# Tuning a nanobody against steroid Delta-isomerase

The target was a bacterial steroid Delta-isomerase.

Target sequence: MPTSADMKAVMTRYAALVSAGDAEAVVALYADNATIEDPVGAPIQSGREAIVKFYQGACASGVKIKVLSGPYGSFGNSAAMTAEVLVDVPGQGPTRIELIEVMEFDAQGKISAMRAYWAQEDMKPA

Starting nanobody, numbered sequentially along the chain: QVQLQESGGGLEQPGGSLRLSCATSGVTSLITALGWYRQAPGKQRELVATFSMYEGKNYADFVEGRFTISRDNAKNTVYLQMNGLRPEDTAVYYCHAEVLRRGSSSYENYWGQGTQVTVSS

Predicted structure:
């Protein structure tokens, strides 16, 4: 099981790697059967192929992630942070979203689930 | 309720160009992808180009760099610039939106009426 510090370090590295556009390195942080729910309430993306597509798209679109607070660890296998995400939304254009990102980790310290909490009212022009 | 209106289709010569437009309106939900599909008579509808917040820009292999998807945020319009047209590009081109509605656990798909592109042989 990863330590609380290990989980925090993965989340910090995740934000940096996405912002650097290194999709391959981001995907390597994930377990093969992991899930992404972004935003929470959207259809769940599951498995390696979906995760690869997700981060290739994010990096190709120039998504940037700035950690606003945390990461925060736990006594369990989960950690969270608040972040500002810059993303290009098809119907709106360049957008800034302040959100909470929560990750669960497997016994090998890989991300097993990522959930991002944000809704339409959290989207602001960038 | 998202509404999609295509324009810009027509008749063109091989090697010619057309620019398709798709105006979006009635946006009360999150549009997660916008793009273009096409359907030739007797064929299945197939992806041409999309712009997705989850996957970025994606082009079908047959596009071979000839088409470009772009957007004008001020006009709420997505474009498909079609260059190097070939007779096999003849089809009805549909604008497509993928939408996430609050309270739904699945994406909803919206389609325009289609615009005919005909490339003479």

All structures and binding effects here came from computation, not measurement.

## CDR2 and the target helix

The first candidate, M53L+Y54G+S106E, had reduced predicted affinity. In the binder's CDR2 loop, Met53 had rested against target Pro90 and Trp118, and Tyr54 against target Phe54, while Ser106 in CDR3 only grazed target Pro43. Losing the aromatic contact may have hurt, but the candidate could not be placed reliably on the target. The starting nanobody remained the working design.

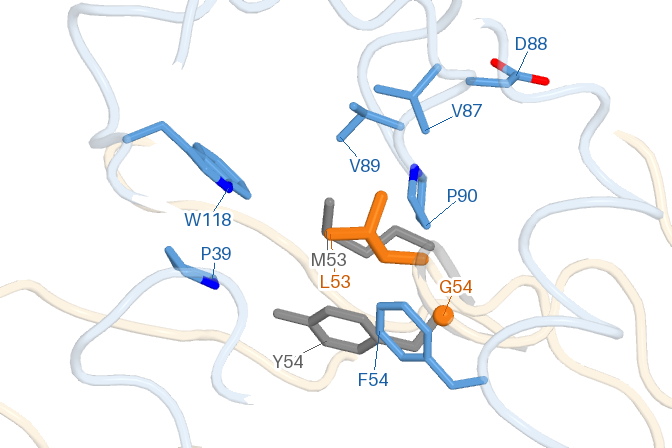
M53L+Y54G near target Phe54, Pro90 and Trp118, with old side chains in gray, new ones in orange and target residues in blue. In every panel, a dashed line is a polar contact in that particular model; the text follows the consensus of the predictions, so the two can differ.

Our calculations indicated that S52K+E55A+S105N favored complex formation. Binder Glu55 had leaned on target Lys53, whereas alanine just brushed target Gly57 and Ser61. The new Lys52 and Asn105 made only light contact. Meanwhile, binder Tyr54 gained packing against target Asp38 and Val63, so the benefit may have come from a better-seated loop. This became the working design.

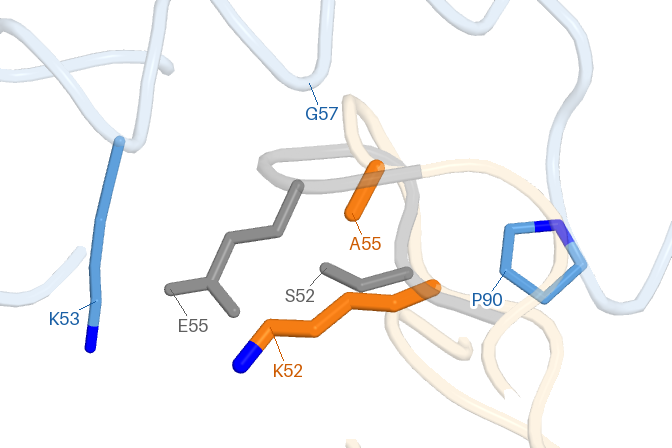
E55A+S52K beside target Lys53, Gly57 and Pro90.

## CDR1 at target Trp118 and Met123

When L30F+S104Y+Y107M was modeled, the complex was strongly destabilized. Binder Leu30 had packed against both Trp118 and Met123 of the target, but phenylalanine kept only Met123, suggesting that a rigid ring fitted this hydrophobic patch poorly. Binder Met107 preserved the contact with target Pro43, and position 104 still had no steady partner.

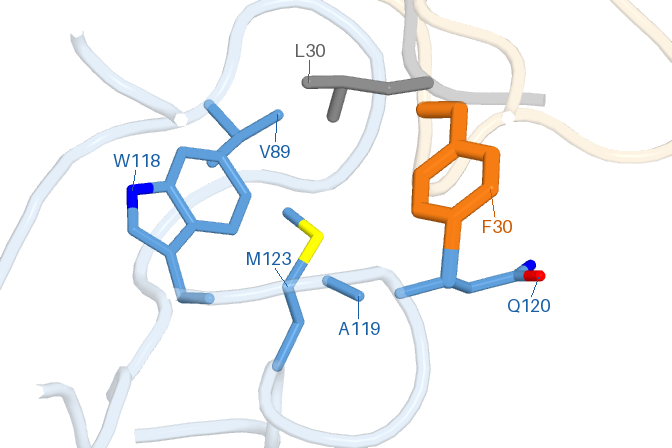
L30F among target Val89, Trp118 and Met123.

## Around binder position 54

The binder with T28P+Y54A+R102P+Y107F was predicted to fall far short of the working design. Its Tyr54 had hydrogen-bonded to target Asp38 and nestled among target Phe54, Ala58, Val63 and Val87. Alanine could replace neither ring nor hydroxyl, and the prolines may have distorted their loops, though no dependable structure emerged to show this.

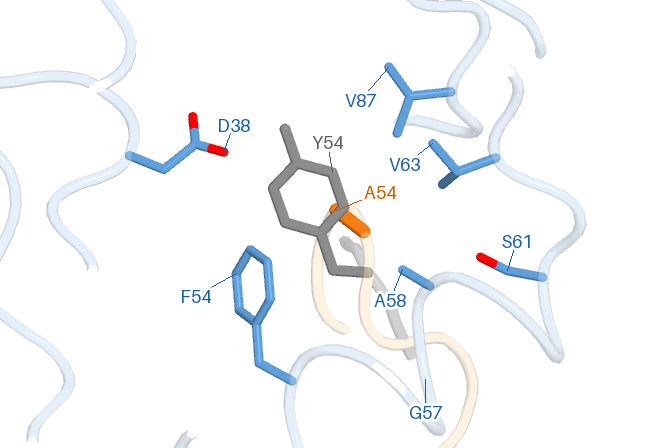
Y54A with target Asp38, Phe54, Ala58, Val63 and Val87.

The binder bearing M53Y+Y54W+L100V underperformed the working design by a wide computed margin. Binder Trp54 kept a backbone bond to target Ala58 but lost the hydrogen bond to Asp38 and the packing on Val63 and Val87. Binder Tyr53 also let go of target Val87, and the shorter Val100 lost target Pro39. Fresh contacts from binder Leu30 and Asn105 apparently did not compensate.

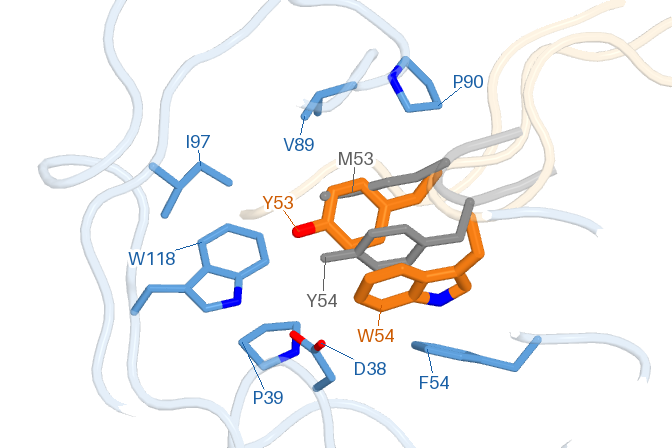
Y54W+M53Y near target Asp38, Phe54, Pro90 and Trp118.

Predicted affinity after I31H+A33I+Y54K+A55K dropped sharply. No convincing binding arrangement was found. Binder Ile31, which had lain against target Pro90, became polar, and lysine brought a charge into the largely nonpolar surroundings of binder Tyr54. Either could have been costly.

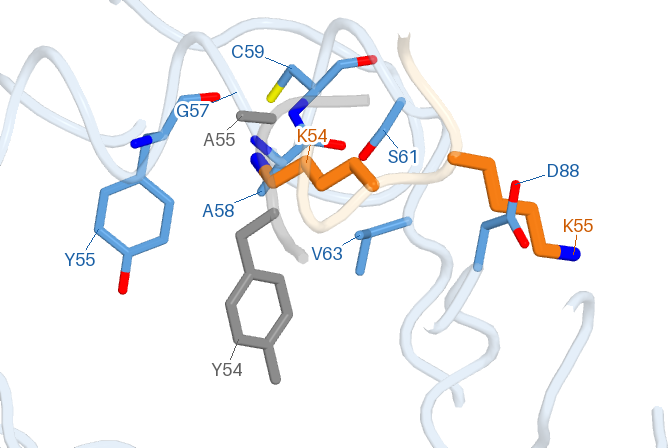
Y54K+A55K laid onto the working design's pose, near target Gly57, Ala58, Val63 and Asp88.

According to our calculations, S29I+Y54D+A55M strongly disfavored complex formation. Aspartate would have put a negative charge near target Asp38, and methionine would have added bulk beside target Gly57 and Ser61. Repulsion and crowding were plausible, but the candidate's position was too uncertain to confirm either.

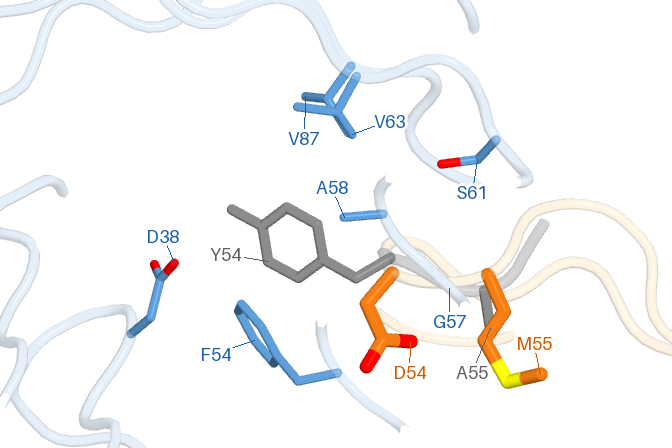
Y54D+A55M beside target Asp38, Phe54, Gly57 and Ser61.

When S29G+M53L+Y54G was modeled, the complex was stabilized. Binder Gly54 gave up the tyrosine's side-chain contacts but kept the backbone hydrogen bond to target Ala58, adding others to target Ser61 and the backbone of Asp88. Having no side chain probably let the loop settle closer. Binder Leu53 held on to target Val89, Pro90 and Trp118, binder Ala55 now pressed against target Gly57, and the backbone of binder Gly29 bonded to target Gln120.

This became the working design. M53L+Y54G had also appeared in the first candidate, so the pair's value seemed to depend on the surrounding sequence.

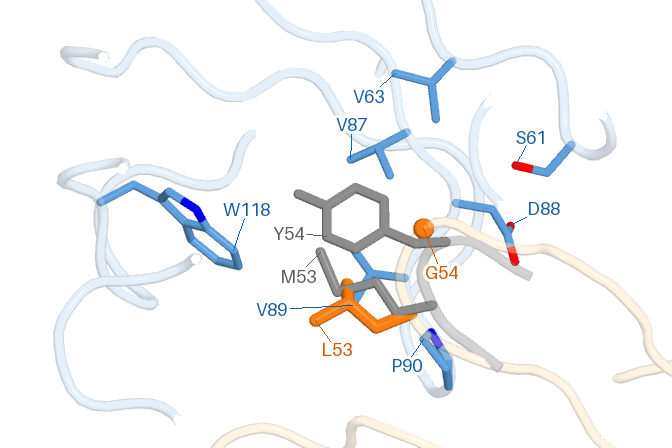
Y54G+M53L with target Ser61, Asp88, Val89, Pro90 and Trp118.

## CDR3 and the edges of CDR2

The binder with K52I+L100S+S106W was expected to bind far more weakly than the working design. Binder positions 52 and 106 had only skimmed the surface, whereas Leu100 had covered target Pro39 and Ala42. That made the small, polar serine the likeliest culprit, although there was no trustworthy complex to inspect.

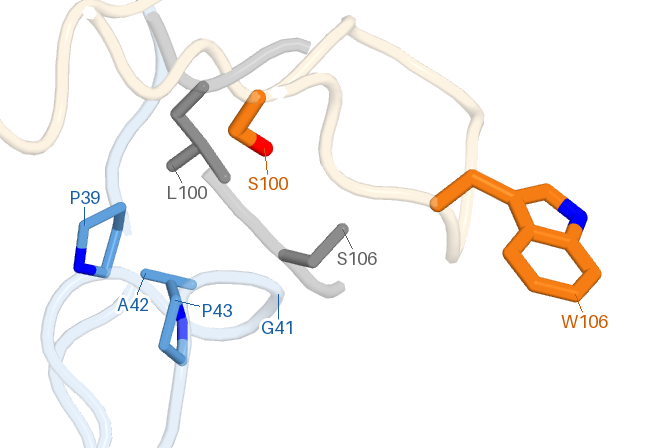
L100S+S106W along target Pro39, Gly41, Ala42 and Pro43.

The binder bearing L34V+G56R+Y107S greatly underperformed the working design in the predictions. Its placement was unresolved. Serine removed the ring that had rested on target Pro43, and arginine may have been too large where binder Gly56 had approached target Ser61 and Asp88.

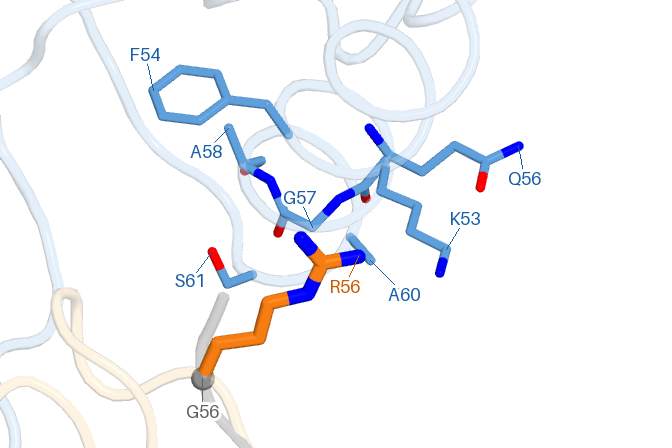
G56R overlaid on the working design's pose, near target Gly57, Ala58 and Ser61.

Computed affinity after V99I+R102E+S104K+S106E improved. The contacts did not explain why. Binder Ile99 had no steady partner, Lys104 and Glu106 merely brushed target Gly41 and Pro43, and binder Glu102 sat near target Glu121, a normally unfavorable pairing of like charges. All four mutations were carried into the working design.

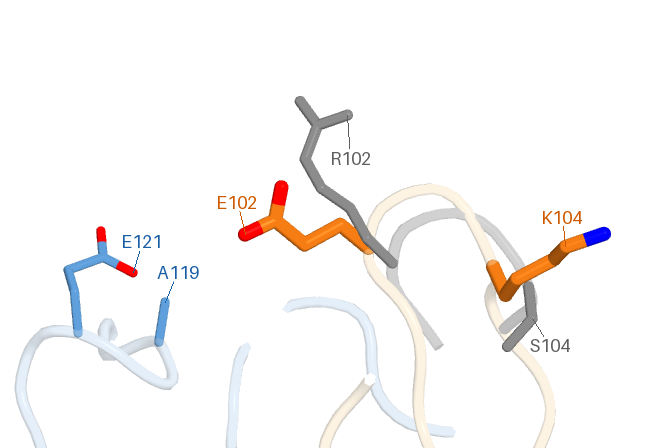
R102E+S104K with target Ala119 and Glu121.

## The CDR2 backbone

Our calculations showed L30H+G54V+L100E+N105D to be highly unfavorable for complex formation. No clear docking geometry emerged. Two binder leucines that had covered hydrophobic patches became polar or charged, and branched valine may have obstructed the backbone bonds made by binder Gly54.

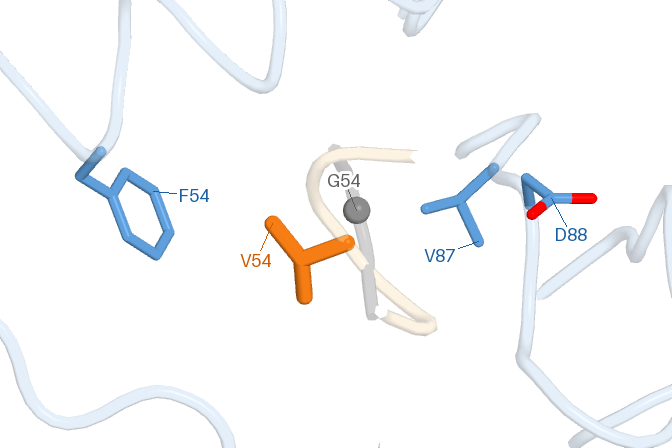
G54V superimposed on the working design's pose, beside target Phe54, Val87 and Asp88.

Modeling L34H+G54K+Y107R gave a greatly destabilized complex. Lysine may have disturbed the binder's backbone bonds to target Ala58, Ser61 and Asp88, while arginine replaced the aromatic partner of target Pro43. Without a reliable structure, these remained inferences.

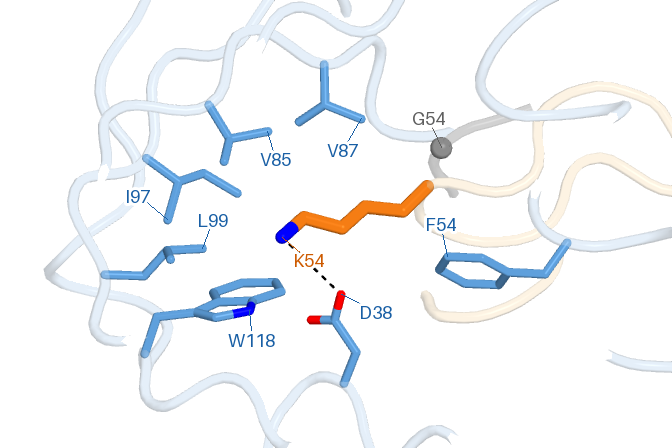
G54K among target Asp38, Phe54, Val87 and Trp118.

The binder with G29S+K52S+G54Y+E106T was predicted to underperform the working design. Restored Tyr54 recovered its packing and its hydrogen bond to target Asp38, but lacked the backbone bond to target Asp88. Binder Ala55 and Asn73 also lost their packing on target Gly57 and Gly91, respectively, while the bond to target Gln120 shifted from binder position 29 to Thr28. Filling the pocket seemed to come at the expense of the fit around it.

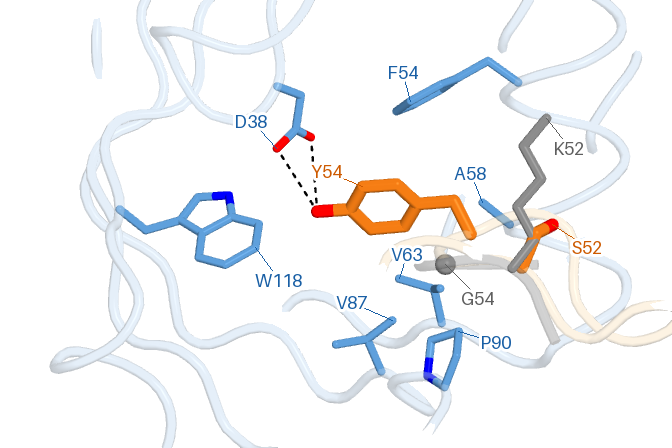
G54Y+K52S near target Asp38, Phe54, Ala58, Val87 and Pro90.

## The flanking contacts of all three loops

The binder bearing G29I+L34V+A55Q+L100T fared far worse than the working design in the calculations. It settled into no credible orientation. Larger side chains may have disrupted the close approach of binder Gly29 to target Gln120 and of binder Ala55 to target Gly57, and threonine offered less hydrophobic surface to target Pro39 and Ala42.

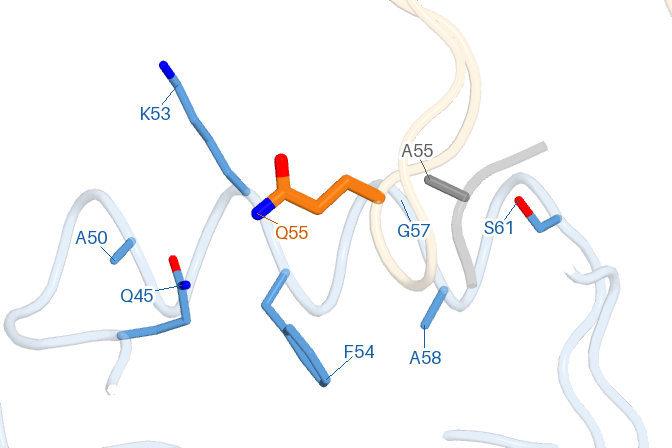
A55Q beside target Lys53, Phe54, Gly57 and Ser61.

Predicted affinity after L30I+T32H+G56S+Y107F was greatly reduced. Isoleucine changed the shape presented to target Trp118 and Met123, phenylalanine removed a hydroxyl from the ring on target Pro43, and binder positions 32 and 56 grew at sites of light contact. With the complex poorly defined, the cause stayed unclear, and the working design was kept.

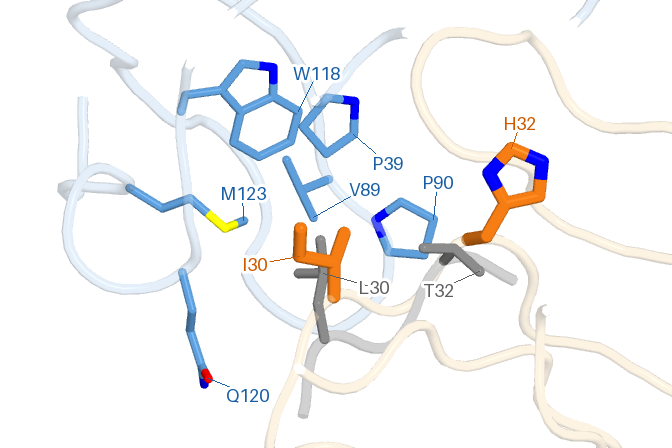
L30I+T32H near target Pro90, Trp118 and Met123.

## The whole interface

The best design combined S52K+E55A+S105N, S29G+M53L+Y54G and V99I+R102E+S104K+S106E. It was predicted to bind far better than the starting nanobody, with a confidently modeled interface.

Final sequence: QVQLQESGGGLEQPGGSLRLSCATSGVTGLITALGWYRQAPGKQRELVATFKLGAGKNYADFVEGRFTISRDNAKNTVYLQMNGLRPEDTAVYYCHAEILREGKNEYENYWGQGTQVTVSS

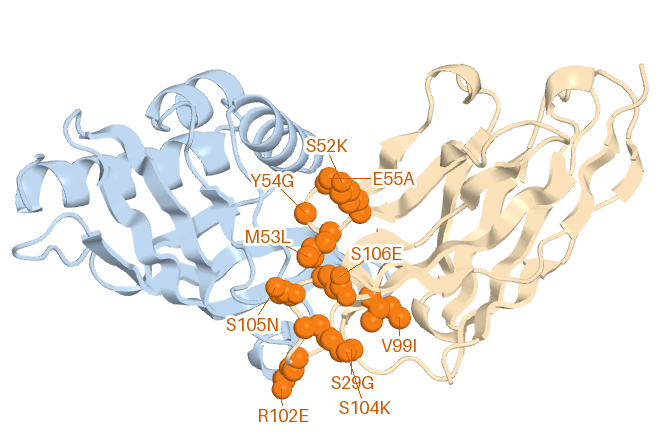
The final complex, with the target in pale blue, the binder in pale orange and side chains that differ from the start as orange spheres.

The predictions favored hydrophobic side chains on the target's nonpolar patches: binder Leu30 on Trp118 and Met123, binder Phe51 and Leu53 around Pro90, binder Leu100 on Pro39 and Ala42, and binder Tyr107 on Pro43. They also favored small residues where the binder came close, with Gly54 bonding to target Ala58, Ser61 and Asp88, Ala55 against target Gly57, and Gly29 bonding to target Gln120. In the binder's unmutated framework, Arg71 formed a salt bridge with target Asp88, and Asn73 met target Gly91 and Gln92.

Because mutations always came in groups, no single one could take the credit or blame. Still, every candidate that replaced binder Leu30, Leu34, Gly56, Leu100 or Tyr107 was predicted to be much worse, as was every one that enlarged Ala55 or put anything but glycine or tyrosine at position 54. For this target, the predictions favored keeping the hydrophobic anchors, keeping the tip of CDR2 small, and confining new charges to positions with little direct contact.